The target was a mitochondrial pentatricopeptide repeat-containing protein from Pentapetalae, possibly a single domain of it.

Target sequence: MTLYMPLFKACTTLRSLTRLHAHLTVTGLQKDPLASTKLIESYSQMGSVQTSRLVFDQFPNPDSFMWGVLIKCYVWNGLFEEAISVYQNMLERLAELNQFVFPSVLRACSAINDLRMGKKVHAMIVKSGFESDP

Starting nanobody, numbered sequentially along the chain: QVQLQESGGGLVQAGGSLRLSCAASGTTSSIVETGWYRQAPGKERELVAGILVTGFALYADSVKSRFTISRDNAKNTVYLQMNSLKPEDTAVYYCAAGARGGKYRLYWGQGTQVTVSS

Computed backbone of the complex, before any changes:
Amino acid sequence: MTLYMPLFKACTTLRSLTRLHAHLTVTGLQKDPLASTKLIESYSQMGSVQTSRLVFDQFPNPDSFMWGVLIKCYVWNGLFEEAISVYQNMLERLAELNQFVFPSVLRACSAINDLRMGKKVHAMIVKSGFESDP
Amino acid sequence: QVQLQESGGGLVQAGGSLRLSCAASGTTSSIVETGWYRQAPGKERELVAGILVTGFALYADSVKSRFTISRDNAKNTVYLQMNSLKPEDTAVYYCAAGARGGKYRLYWGQGTQVTVSS
């Protein structure tokens, strides 16, 4: 299921990325969480955050890693309030968290001076046992 | 800087159709994508359709097959064709242009009301 990963390295434009995206869709490979996660990340790196969100929304049962990638994509593009909203939605839907999400959410909280949310995120890190991670 | 103006909203009976327009002006060459959002009373704003500058389009599952997003490059305008409308589609519809002149920014229109009566 990783045969398509080298194709992502060859995508340097939105045009080539959309061609790969269409190929993955027609072949059903976009149902693979890894492929969809890479699409989300790739669109975001090219400044197409709304497209990244639609890719995410089409995936039926995103895991905590995919949620974390979406949050990172919003933060990377300066959409901090949106990143926090996505984090809150994730908490409503997932029983288990991946520590990958926390740096991105804290960055968003800091960027908009949302001290209350930042404290809640930090408390979650402490409660979950991830506080030793640098 | 990008300015957006939505039009085409209104009142329509269930099963009817409307076509929304989002006309862009300003530094339109920096636009890489345009999305249509909607916000119903008491609900959060949701993204329902998006189109890349390449013409590639994606849809939320709730509107798939009923809504079509398209663009006219010559007019710097993005359209949302809404068919088979349901009362649940009642909302203020907003377009948002994602633009990259260095940093990515979202530019928003003022919104247009769509009301679908039963």
């Amino acid at each position: 299921m990783t045969l398509y990963m080298p194709l992502f390295k060859a995508c340097t434009t939105l045009r080539s990325l959309t061609r790969l995206h269409a190929h993955l869709t027609v072949t059903g490979l976009q149902k693979d969480p890894l492929a969809s996660t890479k699409l989300i990340e790739s669109y975001s790196q090219m400044g197409s955050v709304q497209t990244s969100r639609l890719v995410f929304d089409q995936f039926p049962n995103p895991d905590s890693f995919m949620w974390g990638v979406l949050i990172k994509c919003y933060v990377w593009n300066g959409l901090f309030e949106e990143a926090i909203s996505v984090y809150q939605n994730m908490l409503e839907r997932l029983a288990e968290l991946n520590q990958f999400v926390f740096p991105s959410v804290l960055r968003a909280c800091s960027a908009i001076n949302d001290l209350r949310m930042g404290k809640k995120v930090h408390a979650m890190i402490v409660k979950s046992g991830f506080e030793s991670d640098p | 800087q990008v300015q957006l103006q939505e039009s085409g909203g209104g009142l329509v009976q269930a099963g009817g159709s409307l076509r929304l327009s989002c006309a862009a002006s300003g530094t339109t060459s920096s636009i890489v994508e345009t999305g249509w959002y909607r916000q119903a009373p008491g609900k959060e704003r949701e993204l329902v359709a998006g189109i890349l500058v390449t013409g590639f389009a994606l849809y939320a599952d709730s509107v798939k097959s009923r809504f079509t997003i398209s663009r006219d490059n010559a007019k710097n305008t993005v359209y949302l064709q809404m068919n088979s409308l349901k009362p649940e589609d009642t909302a203020v519809y907003y377009c948002a242009a994602g633009a990259r002149g260095g940093k990515y920014r979202l530019y928003w229109g003022q919104g247009t009301q769509v009301t679908v009566s039963s």

All structures and outcomes here were computed rather than measured, so any statement about binding is a prediction.

The first design, E33L, ranked lower than the starting nanobody. In CDR1, Glu33 had rested against target Ser48 and Gln50 and hydrogen-bonded to the backbone of Val49, Gln50 and Thr51, as well as to the Thr51 side chain. Leucine cannot make such bonds, which probably explains why the nanobody adopted a different pose, with Leu33 against target Leu3, Tyr4 and Leu7.

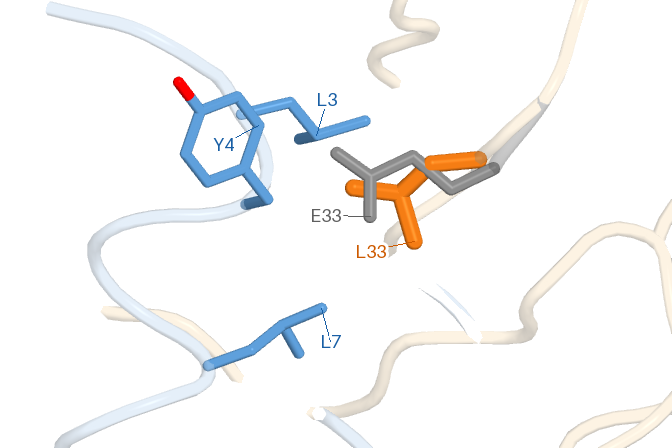
E33L near target Leu3, Tyr4 and Leu7, with the old binder laid onto the new pose, the old side chain gray, the new one orange and target residues blue. Throughout, dashed lines are the polar contacts of just the one model drawn; the description keeps to bonds found in a majority of the models.

With Y104G, the design scored far below the parent sequence, the best design so far. Tyr104 in CDR3 had lain against target Gly47, Val49, Asn77 and Leu79. Glycine left no side chain to cover this patch, and the complex could not be modelled with confidence.

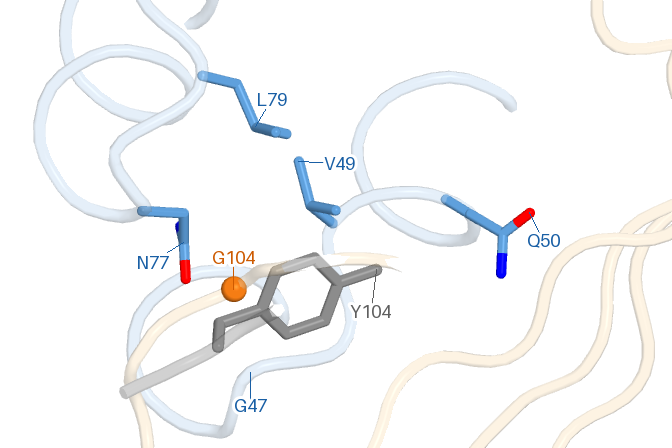
Y104G beside target Gly47, Val49, Gln50, Asn77 and Leu79.

Y104D also ranked far lower. No reliable binding mode was predicted. A short, charged aspartate is presumably a poor substitute for an aromatic ring next to the nonpolar side chains of target Val49 and Leu79.

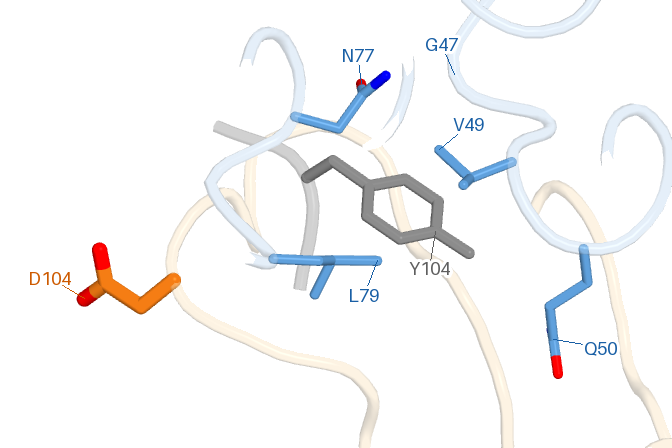
Y104D laid onto the earlier pose, with target Gly47, Val49, Gln50, Asn77 and Leu79.

The change V32F scored above the parent sequence and was carried forward. Val32 in CDR1 had only grazed target Leu14, Gly47 and Ser48, and phenylalanine kept these light contacts while also reaching Met46. The ring may have covered a little more surface, although such faint contacts offered only a partial explanation.

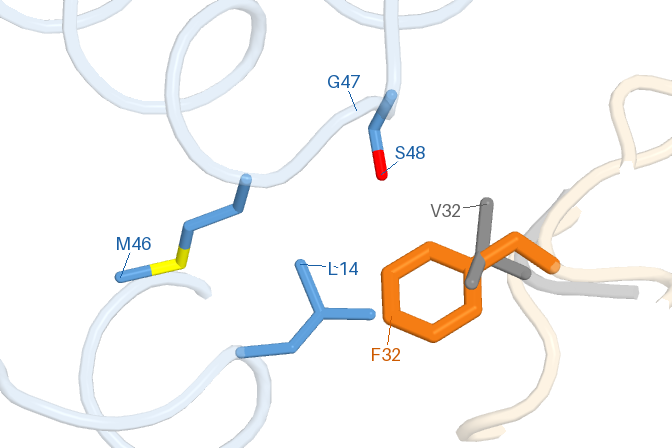
V32F with target Leu14, Met46, Gly47 and Ser48.

K103R left the ranking essentially unchanged and was not retained. Neither lysine nor arginine at this CDR3 position made lasting contact with the target, and the exchange preserved the positive charge.

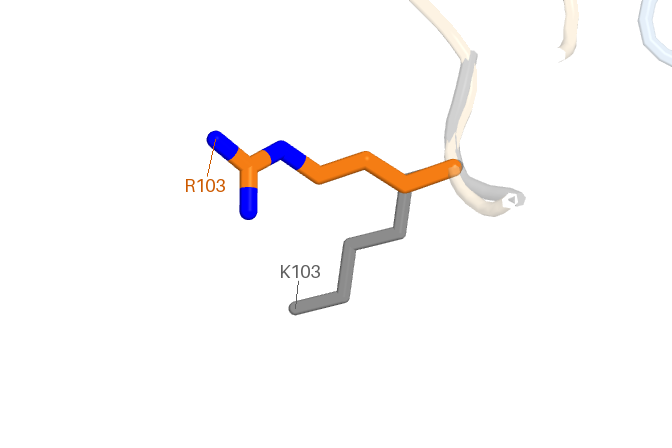
K103R, with no target residue near enough to be drawn.

The design carrying G35Q scored far below the parent sequence. Gly35 in CDR1 had brushed target Gln50, and with glutamine the placement of the nanobody became uncertain. There was probably little room for a side chain here, since binder Glu33 and Tyr37 already lay against Gln50.

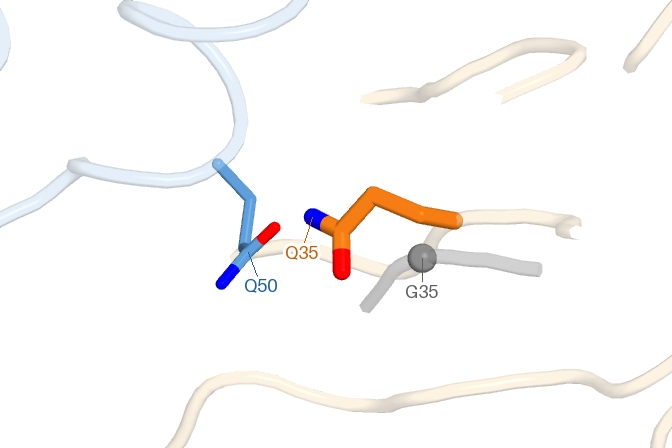
G35Q next to target Gln50.

For L52I, the result was a lower rank. Leu52 in CDR2 had contacted target Leu14 and Thr51, whereas isoleucine contacted Tyr43 and Thr51, and binder Phe56 gained a contact with target Ala22. Both side chains are hydrophobic and equal in size, so shape probably mattered: isoleucine branches closer to the backbone and no longer met Leu14.

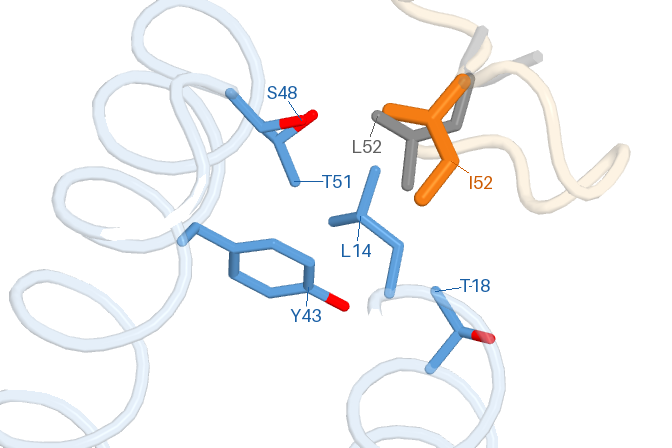
L52I among target Leu14, Thr18, Tyr43, Ser48 and Thr51.

V53I and G102R, introduced together, ranked higher, and both entered the parent sequence. In CDR2, Val53 had lightly touched target Leu14, while Ile53 made no consistent contact in this design. Position 102 in CDR3 had no stable contact as either glycine or arginine. The contacts therefore did not explain the gain, and neither change could be credited alone.

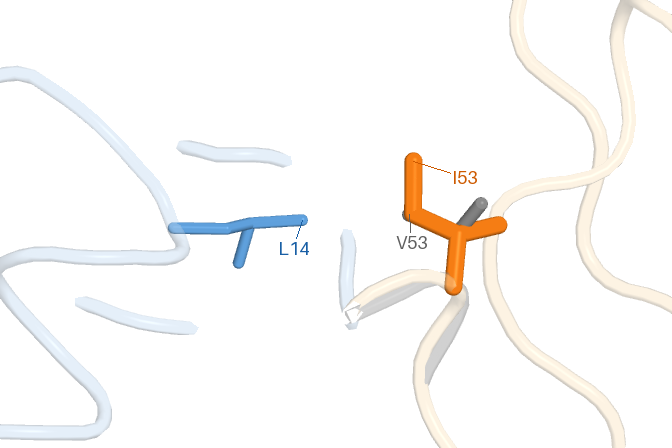
V53I near target Leu14.

Y104F scored far below the parent sequence. Phenylalanine retained the ring that had covered target Gly47, Val49, Asn77 and Leu79, yet no dependable complex was predicted. This pointed to a role for the tyrosine hydroxyl, although no hydrogen bond had been seen for it and the contacts left that role unexplained.

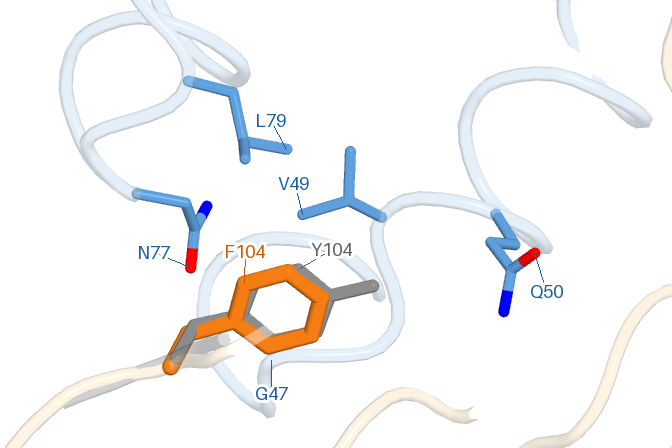
Y104F beside target Gly47, Val49, Gln50, Asn77 and Leu79.

With F32T, the design ranked higher and became the parent sequence. Phe32, which by then lay against target Gly47 and Ser48, gave way to a threonine that hydrogen-bonded to the Gly47 backbone. Binder Leu52 also gained a contact with target Tyr43. Gly47 lies in a loop, where backbone groups are often free to pair, and a hydrogen bond apparently served better there than the nonpolar contact of either valine or phenylalanine.

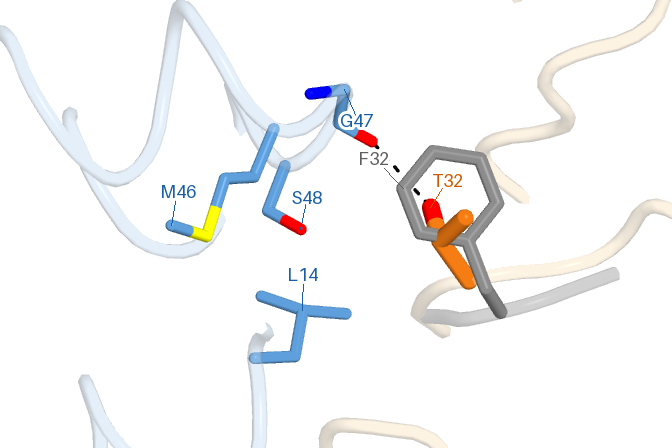
F32T with target Leu14, Met46, Gly47 and Ser48.

The change G98V ranked far lower. Gly98 in CDR3 had made only glancing contact with target Gln50, and the valine variant could not be placed confidently. A branched side chain may have crowded Gln50 or prevented a loop conformation available to glycine.

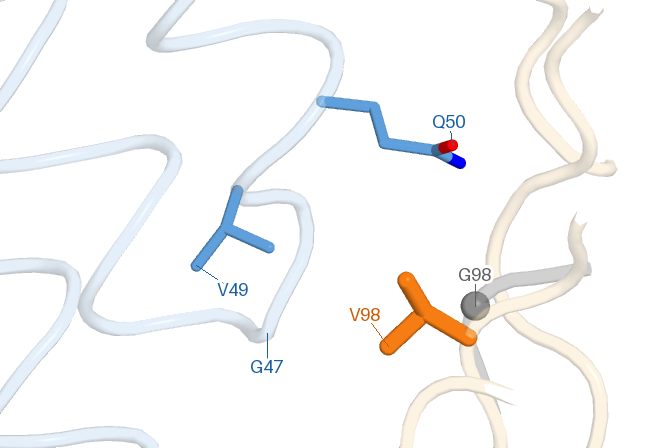
G98V near target Gly47, Val49 and Gln50.

E33Y gave a design that scored far below the parent sequence. Its mode of binding was uncertain. Tyrosine can form hydrogen bonds, but one neutral hydroxyl on a bulky ring probably could not replace a carboxylate bonded along target Val49, Gln50 and Thr51. Neither this change nor leucine reproduced the anchoring seen with Glu33.

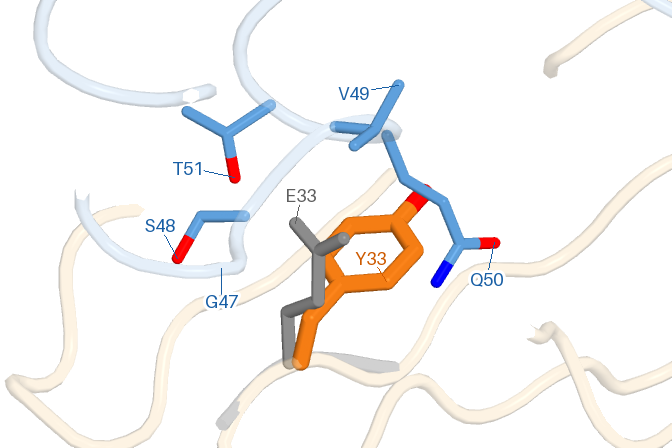
E33Y laid onto the earlier pose, with target Gly47, Ser48, Val49, Gln50 and Thr51.

G98A likewise ranked far lower. Alanine grazed target Gln50 much as glycine had, but binder Leu52 lost its contact with target Thr51, and binder Leu106 lost its contact with target Leu79. Together with the valine result, this suggested that even a methyl group at position 98 disturbed the fit of the wider interface.

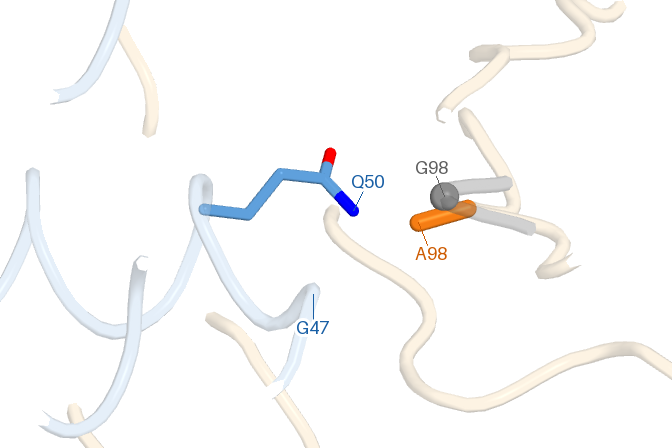
G98A near target Gly47 and Gln50.

The design combining Y104R and L106D scored far below the parent sequence. These CDR3 residues had shared target Leu79, with Tyr104 also covering Gly47, Val49 and Asn77, and Leu106 touching Gln50. The nanobody moved to another pose, in which Arg104 met target Tyr4 and Leu29, while Asp106 lay against Thr2 and Leu3 and hydrogen-bonded to the Leu3 backbone. Two charges probably suited the original, partly nonpolar patch poorly, though their effects could not be separated.

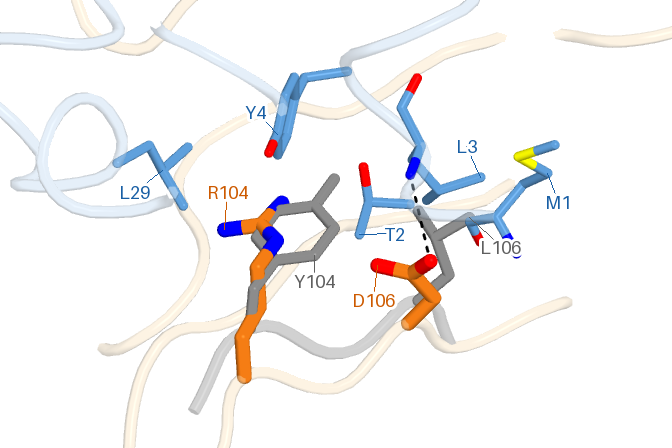
Y104R and L106D near target Met1, Thr2, Leu3, Tyr4 and Leu29, with the old binder laid onto the new pose.

Pairing L52F with L106F produced a far lower rank. Leu52 had fitted among target Leu14, Tyr43 and Thr51, and Leu106 against Gln50 and Leu79. With both replaced, no convincing complex was predicted. The larger, flatter rings preserved hydrophobicity but may have overfilled one site or both.

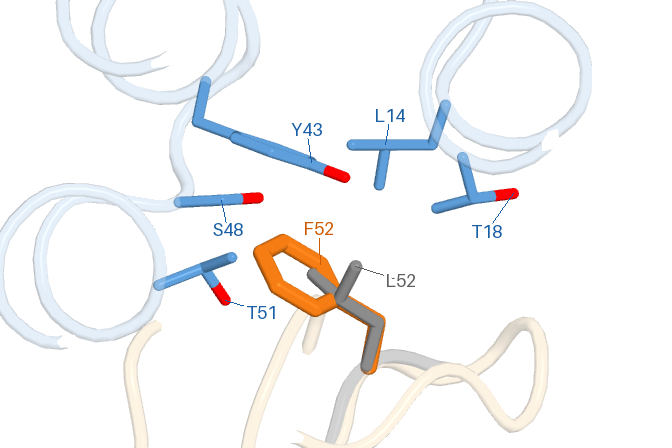
L52F laid onto the earlier pose, with target Leu14, Thr18, Tyr43, Ser48 and Thr51.

G50R scored far below the parent sequence. Binder Gly50 in CDR2 had just reached target Leu54, and arginine left the nanobody without a well-defined position. Binder Leu47 and Leu58 already lay against Leu54, so a long, charged side chain was probably hard to accommodate.

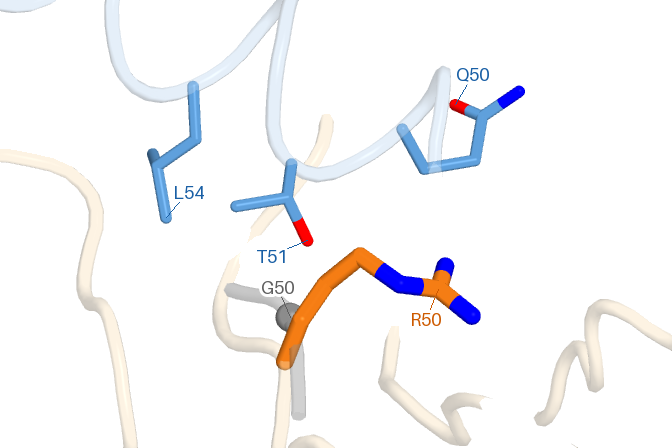
G50R near target Gln50, Thr51 and Leu54.

When L52F was combined with R102G, the design ranked far lower. Again, no trustworthy pose emerged. Arg102 had made no persistent contact, and glycine had been compatible with the pose in earlier designs, whereas Leu52 had touched target Leu14, Tyr43 and Thr51. Phe52, common to this design and the pairing with L106F, was thus the likelier cause, although it was never tested alone.

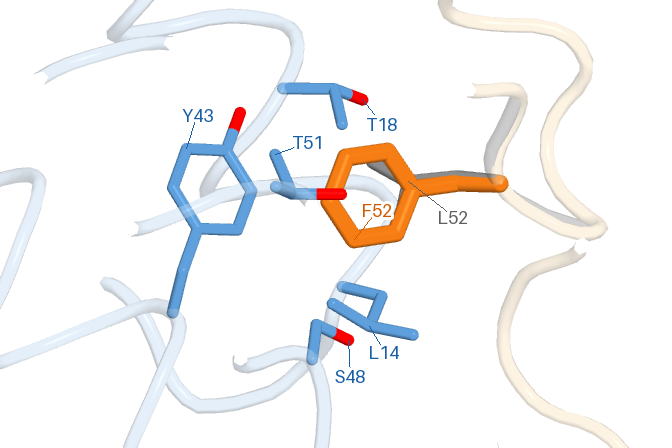
L52F laid onto the earlier pose, surrounded by target Leu14, Thr18, Tyr43, Ser48 and Thr51.

F56Y scored about level with the parent sequence and was not carried forward. Phe56 in CDR2 had rested on target Thr18 and His21, and tyrosine kept both contacts and added Ala22. This helical surface seemed to accept either ring, with no evident benefit from the hydroxyl.

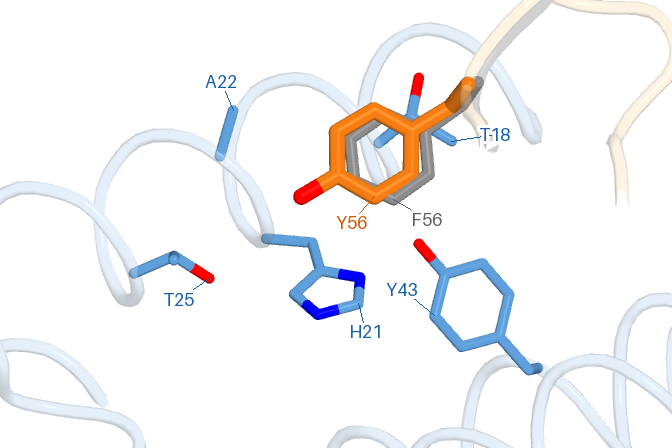
F56Y with target Thr18, His21, Ala22, Thr25 and Tyr43.

The best design overall was the one obtained with F32T, which differed from the starting nanobody by V32T, V53I and G102R. It ranked far higher than the start and had a confidently predicted interface, in which Ile53 did lie against target Leu14.

Final sequence: QVQLQESGGGLVQAGGSLRLSCAASGTTSSITETGWYRQAPGKERELVAGILITGFALYADSVKSRFTISRDNAKNTVYLQMNSLKPEDTAVYYCAAGARGRKYRLYWGQGTQVTVSS

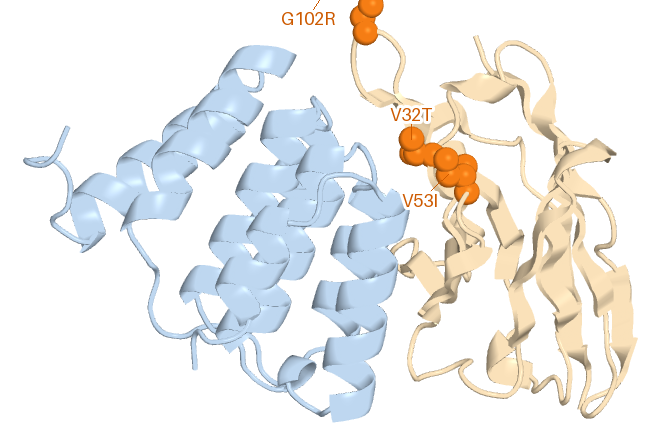
The whole final complex, with the target pale blue, the binder pale orange and the side chains that differ from the start as orange spheres.

Taken together, the predictions favored a binder that met the target stretch from Gln45 to Thr51 with hydrogen bonds. Binder Glu33 supplied a carboxylate for Thr51 and the Val49 to Thr51 backbone, and the small, polar Thr32 bonded to the Gly47 backbone. Tyr37 and the Ala96 backbone bonded to target Gln50, and Arg100 to the Gln45 backbone, although these binder positions were not varied.

Around this polar center, the predictions favored closely fitted hydrophobic and aromatic side chains: leucine at binder position 52 for target Leu14, Tyr43 and Thr51, either phenylalanine or tyrosine at 56 for Thr18 and His21, and specifically tyrosine at 104 for Gly47, Val49, Asn77 and Leu79. Binder Leu106 shared target Leu79, while the unvaried Leu47 and Leu58 covered target Leu54, and the Tyr59 backbone bonded to target Gln58. The changes to avoid, as modelled, were replacing Glu33 or Tyr104, reshaping Leu52, placing charges beside target Leu79, and adding side chains at binder Gly35, Gly50 or Gly98, where light contact appeared to reflect a lack of room rather than space to fill.